The starting design is a helical minibinder of 69 residues, modelled against a protein-tyrosine-phosphatase from Hyphomicrobiales.

Target sequence: MTEPKIVAFVCLHGSAKSLIAAEYFSRLAQARGLELSGTTSGPEPDAEVPSNVIEGLLGRGIDARHRVPERVSAPALARAGHIVSFGCDLDGFVGANRAIERWDDCPAVSDDFDIAWTFITGRVGQLFDRLTAEV

Starting design: QEELLRALVALFRQQGLSDDEADVALTMLLKALAAGDEKLFRRVMRWVERRMRRRARNRNGSHRSRDNQ

Predicted complex (target, then binder):
């Protein structure tokens, strides 16, 4: 309850699906004053966030112009309370018993930002509700 | 019109669209109808068509399943 909870969102390049998810998750937490945060990384990070992702997020009130895609790391994943993968292989970065929530059917952001946004925010909203529904 | 869209999306599921893809399609098609946004409606329908074509290729023994932007 008093410790921050981290949800690690991981996609191949750390620059589109996982970034959108982490930014939206963090926005939900901030809006409710909760100590939850989303992180973004990928095993094959891009040098920069693609312009269509920056512009799509700006259109939704999220400024990602300062973001630099980050390489996934085992220590960072070990600190996360929950891991979401967008279909990238995390073998070698997590322990064999680590549960990973997989969103392998997420539409490609490059195909259509608005469709991907709708998919990702729906899943993140459901996840956020599960993580904050304490009894 | 809402009932018709639900029936259409149910047909998409029957043709191999995943539950999540169908939910996104229904959400966005309903939004497009409420706003009178014909361009959004056409975009969503084209996306659905592409997804069903990809799934048809996968049934033919394709192994392509990559997370790209």
């Amino acid at each position: 309850m008093t410790e921050p909870k981290i949800v690690a969102f991981v996609c191949l390049h750390g620059s589109a699906k996982s970034l959108i998810a982490a930014e939206y998750f963090s926005r939900l937490a901030q809006a409710r004053g909760l100590e939850l945060s989303g992180t973004t990384s990928g095993p094959e990070p891009d040098a920069e966030v693609p312009s269509n992702v920056i512009e799509g997020l700006l259109g939704r009130g999220i400024d990602a112009r300062h973001r630099v895609p980050e390489r996934v790391s085992a220590p960072a994943l070990a600190r996360a309370g929950h891991i979401v993968s967008f279909g990238c292989d995390l073998d070698g970065f997590v322990g064999a018993n680590r549960a990973i929530e997989r969103w392998d059917d997420c539409p490609a952001v490059s195909d259509d930002f608005d469709i991907a946004w709708t998919f990702i925010t729906g899943r993140v909203g459901q996840l956020f509700d599960r993580l904050t529904a304490e009894v | 019109q809402e009932e018709l869209l639900r029936a259409l999306v149910a047909l998409f599921r029957q043709q191999g669209l995943s539950d999540d893809e169908a939910d996104v399609a229904l959400t966005m098609l309903l939004k497009a109808l409420a706003a009178g946004d014909e361009k959004l409606f056409r975009r969503v329908m084209r996306w659905v068509e592409r997804r069903m074509r990809r799934r048809a290729r996968n049934r033919n023994g394709s192994h392509r399943s990559r997370d790209n932007q």

Every structure and binding outcome here is computed, and none has been measured.

The binder's second and third helices lie against a target helix and the loop leading into it. Binder V24, M28 and W47 cover a largely nonpolar patch formed by target P107, I115, T118 and F119. Around it, binder R43 forms salt bridges with target D112 and D114, while binder D20 pairs with target R123 but sits near the like charge of target D105. The binder's tail reaches a separate area, including target S15, K17 and D46.

Each step edits the best design so far and is compared with it. Edited positions always belong to the binder.

## Step 1: V24→F and N68→Q

With V24→F and N68→Q, computed binding goes down. V24, on the second helix, rests against target T118 and F119, whereas N68 in the tail only grazes the surface. The variant cannot be placed reliably, so its contacts are unknown. A phenylalanine ring may be too large for the valine's space, though the two edits cannot be judged separately.

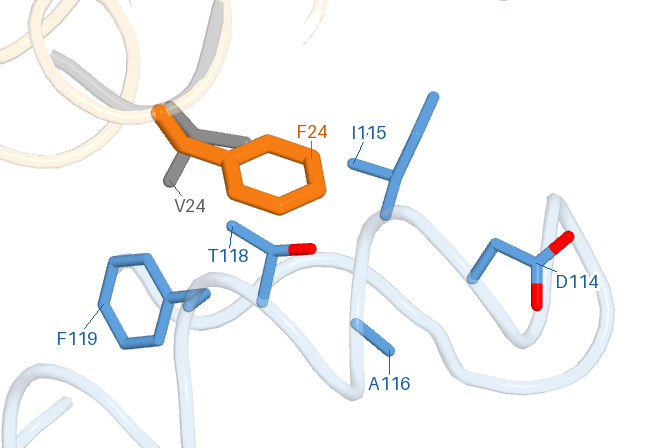
V24→F overlaid on the earlier pose near target T118 and F119, with the old side chain gray, the new one orange and target residues blue. In every panel, a dashed line is a polar contact in that particular model; the discussion ignores those that don't recur across predictions.

## Step 2: W47→M

The single edit W47→M is predicted to be harmful. The tryptophan extends from the third helix onto target P107 and I115, and with methionine there is no dependable pose. Both side chains are hydrophobic, which suggests that this spot needs the breadth and rigidity of a ring as well.

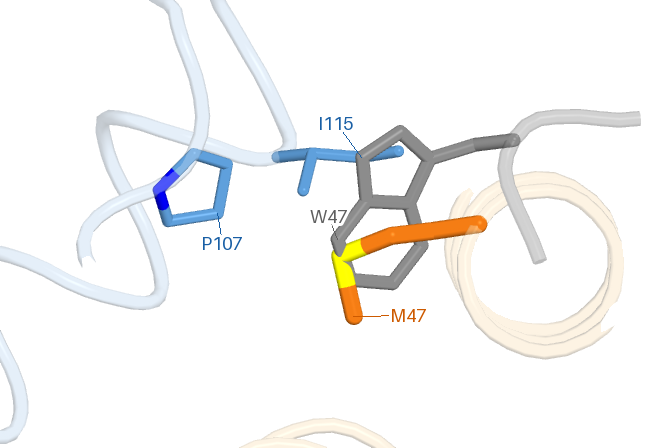
W47→M beside target P107 and I115.

## Step 3: E21→A and Q69→P

Together, E21→A and Q69→P score below the starting design. E21 only brushes target D105, but Q69, the last residue, hydrogen bonds to target S15 and D46. Proline has no side-chain amide to make such bonds. That is a plausible cause, although the edits come as a pair and the variant's placement is uncertain.

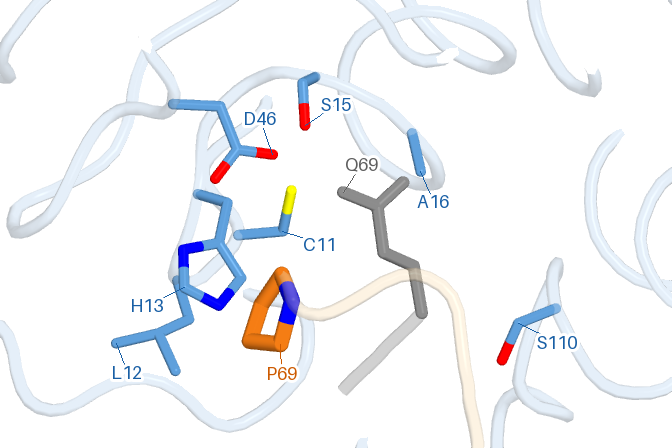
Q69→P overlaid on the earlier pose, near target S15, A16 and D46.

## Step 4: Q69→N

Q69→N is predicted to be helpful and is carried forward. Glutamine's contacts with target S15, A16, D46 and S110 give way to a hydrogen bond and packing with target H13. Asparagine carries the same amide on a chain one carbon shorter, and that reach may suit the histidine better.

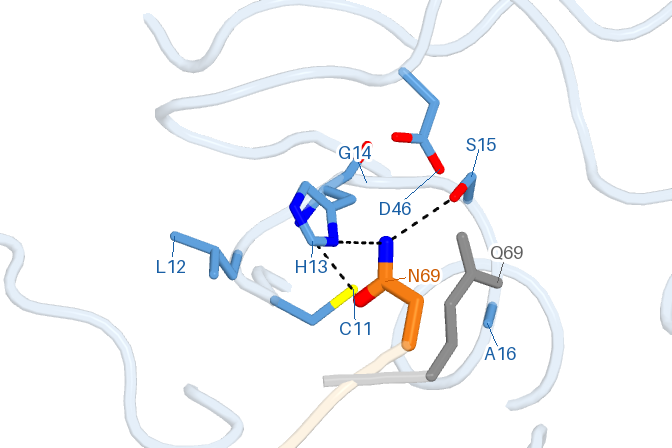
Q69→N among target H13, S15, A16 and D46.

## Step 5: R43→K and N69→Q

Combining R43→K with N69→Q sends computed binding down. The second edit reverses the change that brought in the bond to target H13, which could be enough to explain the result. Lysine keeps the positive charge that suits target D112 and D114, but with no trustworthy pose, its own effect is unclear.

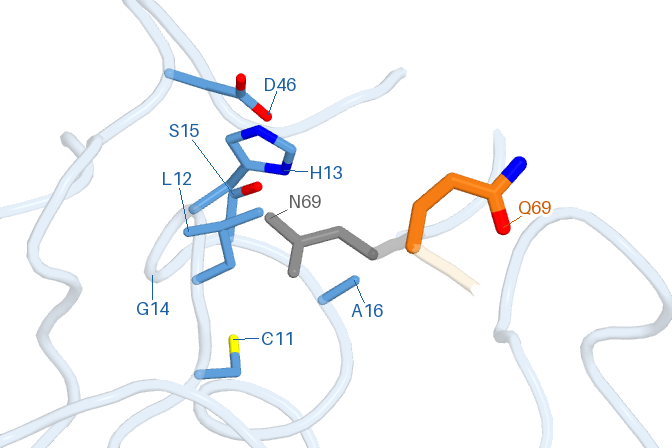
N69→Q overlaid on the earlier pose, near target H13, S15 and D46.

## Step 6: L40→F

On its own, L40→F scores below the best design so far. L40 lies on the third helix and makes no consistent contact with the target, and the variant does not settle into a convincing pose. Phenylalanine is bulkier, but the contacts do not explain the drop.

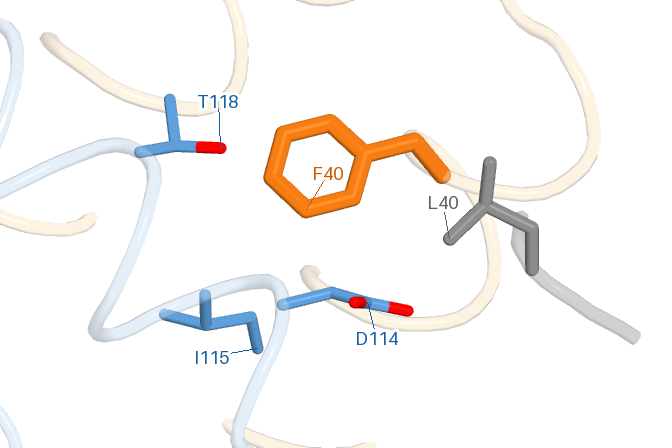
L40→F near target D114, I115 and T118.

## Step 7: N68→T

Computed binding goes up with N68→T, and the edit is kept. Asparagine lightly touches target K17 and A108, while threonine only skims K17. No new contact accounts for the gain. The branched side chain might influence the shape of the tail, but that is a guess.

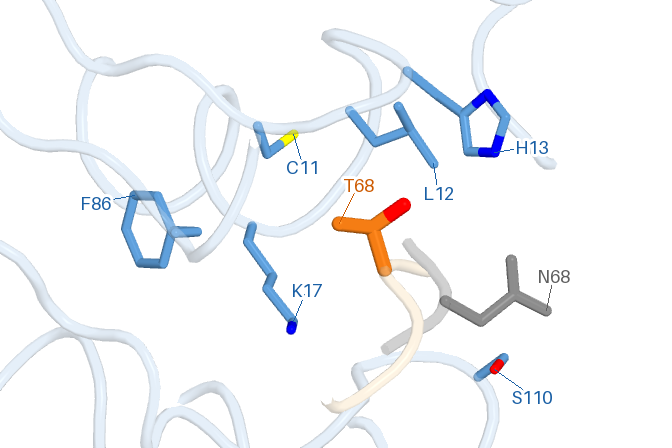
N68→T near target L12, H13 and K17.

## Step 8: E21→W and R43→V

The pair E21→W and R43→V is predicted to be very harmful. E21 has only a glancing contact with target F119, while R43 bridges target D112 and D114. Valine is short and uncharged, so it cannot replace those salt bridges. Their loss is the likelier cause, but the variant has no reliable placement and the bulky tryptophan may contribute.

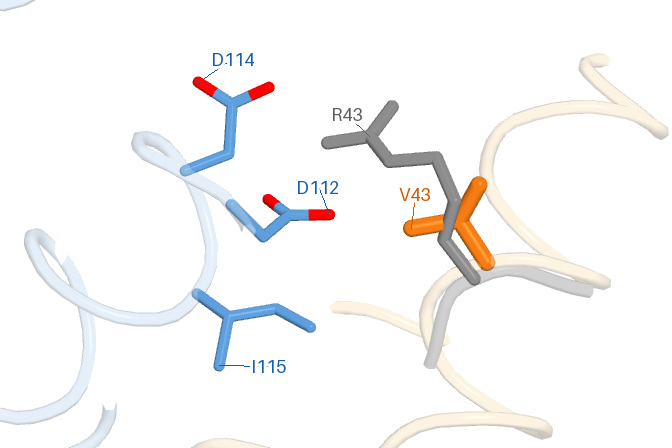
R43→V overlaid on the earlier pose, by target D112, D114 and I115.

## Step 9: E21→A and R43→D

With E21→A and R43→D, the design scores far below the best so far. Again no clear pose emerges. In the earlier arrangement, aspartate would face target D112 and D114, turning attraction into repulsion. Both this step and the previous one point to a need for positive charge at binder position 43, though both also remove E21.

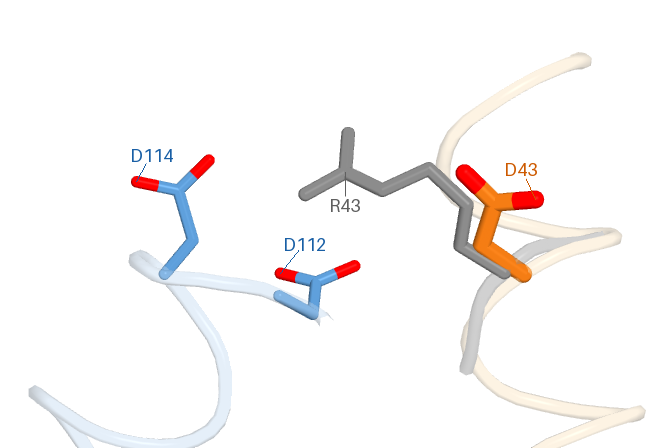
R43→D overlaid on the earlier pose, by target D112 and D114.

## Step 10: R51→Q and M52→I

R51→Q and M52→I, neighbors on the third helix, raise computed binding and are both carried forward. R51 hydrogen bonds to the backbone of target D105, whereas Q51 bonds to target D111. Position 52 has no lasting target contact before or after.

Elsewhere, binder R54 gains a salt bridge with target D111, and binder V24 now meets target I115. The benefit may come from this wider set of contacts, and it belongs to the pair.

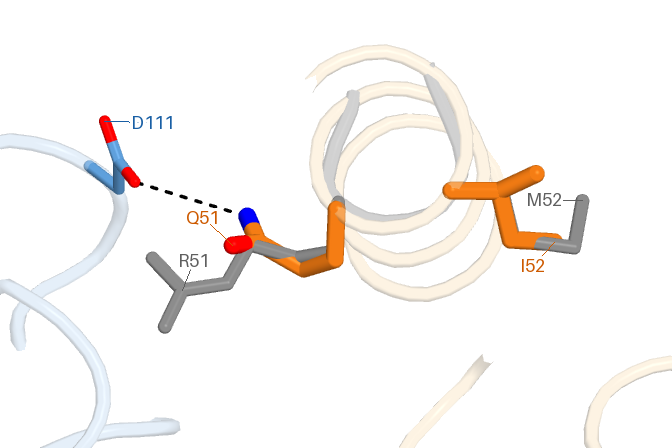
R51→Q and M52→I with target D111, the old binder overlaid on the new pose.

## Step 11: T27→E and A35→R

The variant with T27→E and A35→R scores above the best design so far and takes its place. Both positions are on the second helix. T27 hardly reaches target T118, while the longer glutamate lies against it, and binder S18 gains contact with target D105. Position 35 makes no regular contact either way. The extra reach may help, but an indirect effect of the arginine cannot be excluded.

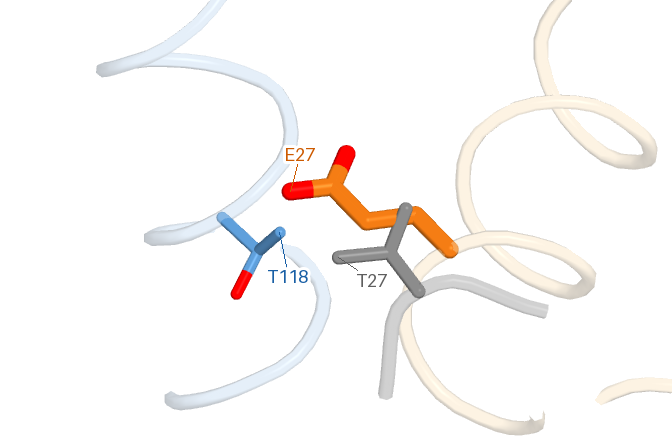
T27→E beside target T118.

## Step 12: E21→P and R50→Q

Computed binding falls with E21→P and R50→Q. R50 forms a salt bridge with target D111, which the neutral glutamine scarcely touches. Proline gives up E21's faint contact with target D105, and binder S18 loses its hydrogen bond there too. New contacts, including a salt bridge from binder E27 to target R123, apparently do not compensate. Either the lost charge pair or proline's tendency to disturb helices could be responsible.

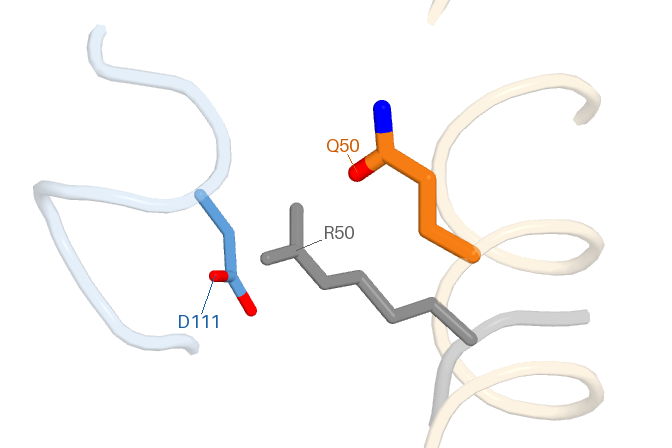
R50→Q beside target D111.

## Step 13: D20→T and R43→K

D20→T with R43→K drives computed binding sharply down. Threonine replaces the repulsion from target D105 with a hydrogen bond, but gives up the salt bridge to target R123. K43 still pairs with target D112 and D114. Meanwhile, binder S18 and R55 both lose their bonds to target D105.

Those losses may outweigh the relief of one unfavorable charge pair. Lysine may also be an imperfect substitute for arginine, whose broad tip offers more hydrogen bonds.

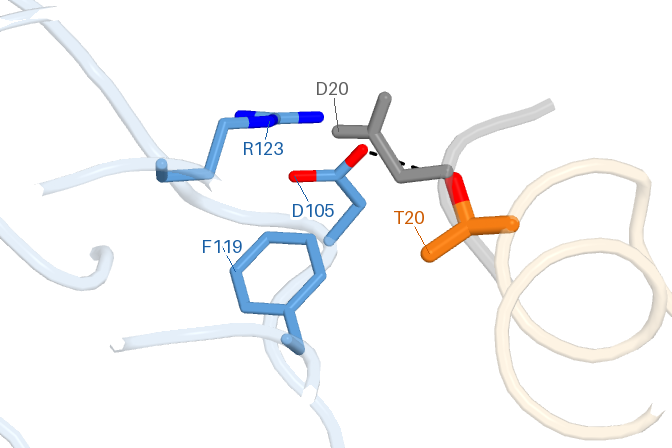
D20→T among target D105, F119 and R123.

## Step 14: T68→H

T68→H is predicted to be harmless, scoring about the same, so T68 stays. Threonine makes only marginal contact with target H13, A108 and S110, and the new histidine just brushes target H13. Neither engages the surface closely, which fits the lack of change.

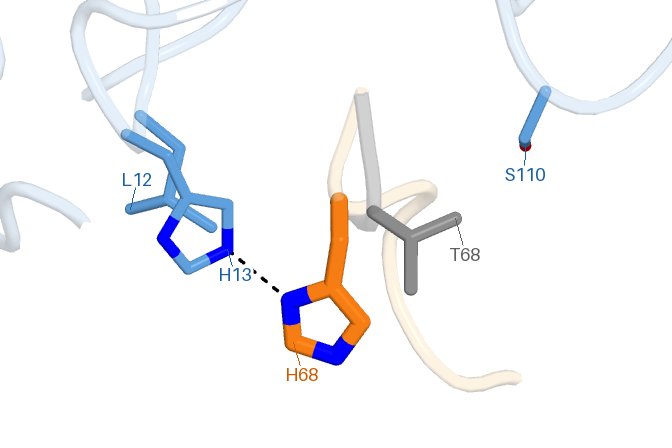
T68→H near target L12, H13 and S110.

## Step 15: K31→I and L40→F

Made together, K31→I and L40→F are predicted to be helpful, and both are kept. I31 rests on target T118, which lysine only grazed, and F40 covers target D114, I115 and T118, where leucine had no stable contact. The pose shifts as well. Binder V24 reaches target D105 and P107, and binder E27 pairs with target R123. Binder D20 escapes the repulsion from target D105, although binder S18 loses its hold on that residue.

L40→F alone scored lower in step 6, so its value seems to depend on its surroundings. I31, or the edits kept in between, may allow a pose in which the ring fits.

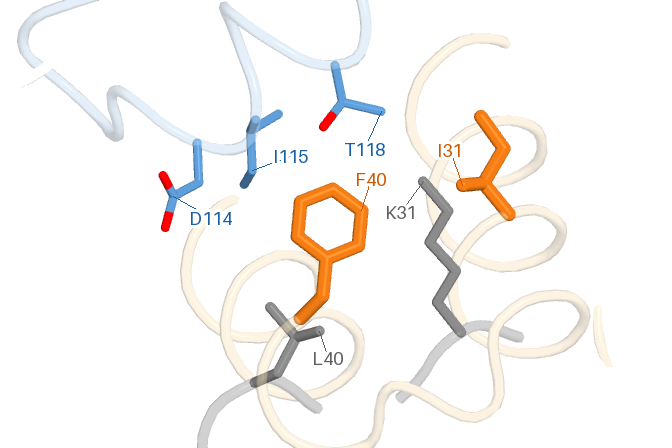
L40→F and K31→I beside target D114, I115 and T118.

## Step 16: M28→Q and R50→Q

M28→Q plus R50→Q scores below the best design so far. Methionine lies across target I115, T118 and F119, and glutamine keeps only the first two. R50's hydrogen bond to the backbone of target D111 dwindles to a light touch, and binder V24 loses target D105. A polar amide probably suits the nonpolar patch less well, but R50→Q also appears in step 12, so either edit could matter.

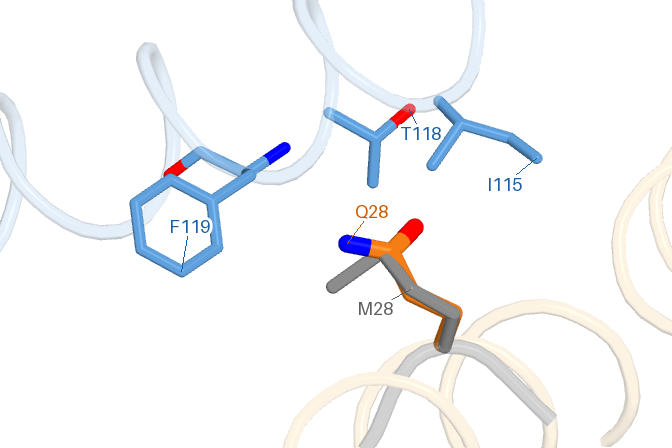
M28→Q beside target I115, T118 and F119.

## The resulting design

The best design overall comes from step 15, and its computed binding is far above that of the start, with a confidently predicted interface. It carries T27→E, K31→I, A35→R, L40→F, R51→Q, M52→I, N68→T and Q69→N.

Final design: QEELLRALVALFRQQGLSDDEADVALEMLLIALARGDEKFFRRVMRWVERQIRRRARNRNGSHRSRDTN

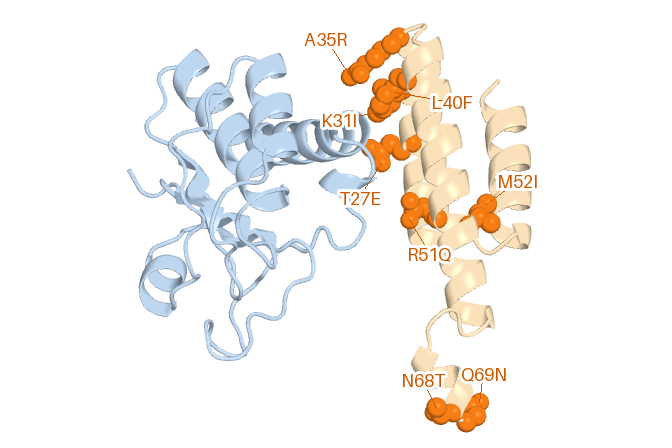
The whole final complex, with the target pale blue, the binder pale orange and side chains that differ from the start as orange spheres.

## What this target wants

The predictions favor two helices that lay hydrophobic side chains over target P107, I115, T118 and F119. On the binder, that means a compact V24, nonpolar M28, I31 and V44, and the rings of F40 and W47. W47 has the most direct support, while F40 is favored only in a design that also has I31 and the earlier edits.

Around this patch, they favor complementary charges and hydrogen bonds. Binder R43 meets target D112 and D114, binder R50, Q51 and R54 gather at target D111, and binder E27 pairs with target R123. Binder D20 rests against target D105. Small polar residues, T68 and N69, are preferred in the binder's tail, though it lies outside the final main interface.

The predictions argue against replacing W47 with a flexible chain. From paired edits, they also caution against extra bulk at binder position 24, a polar residue at 28, replacing D20 or R50, proline at 21 or 69, and especially a neutral or acidic residue at 43.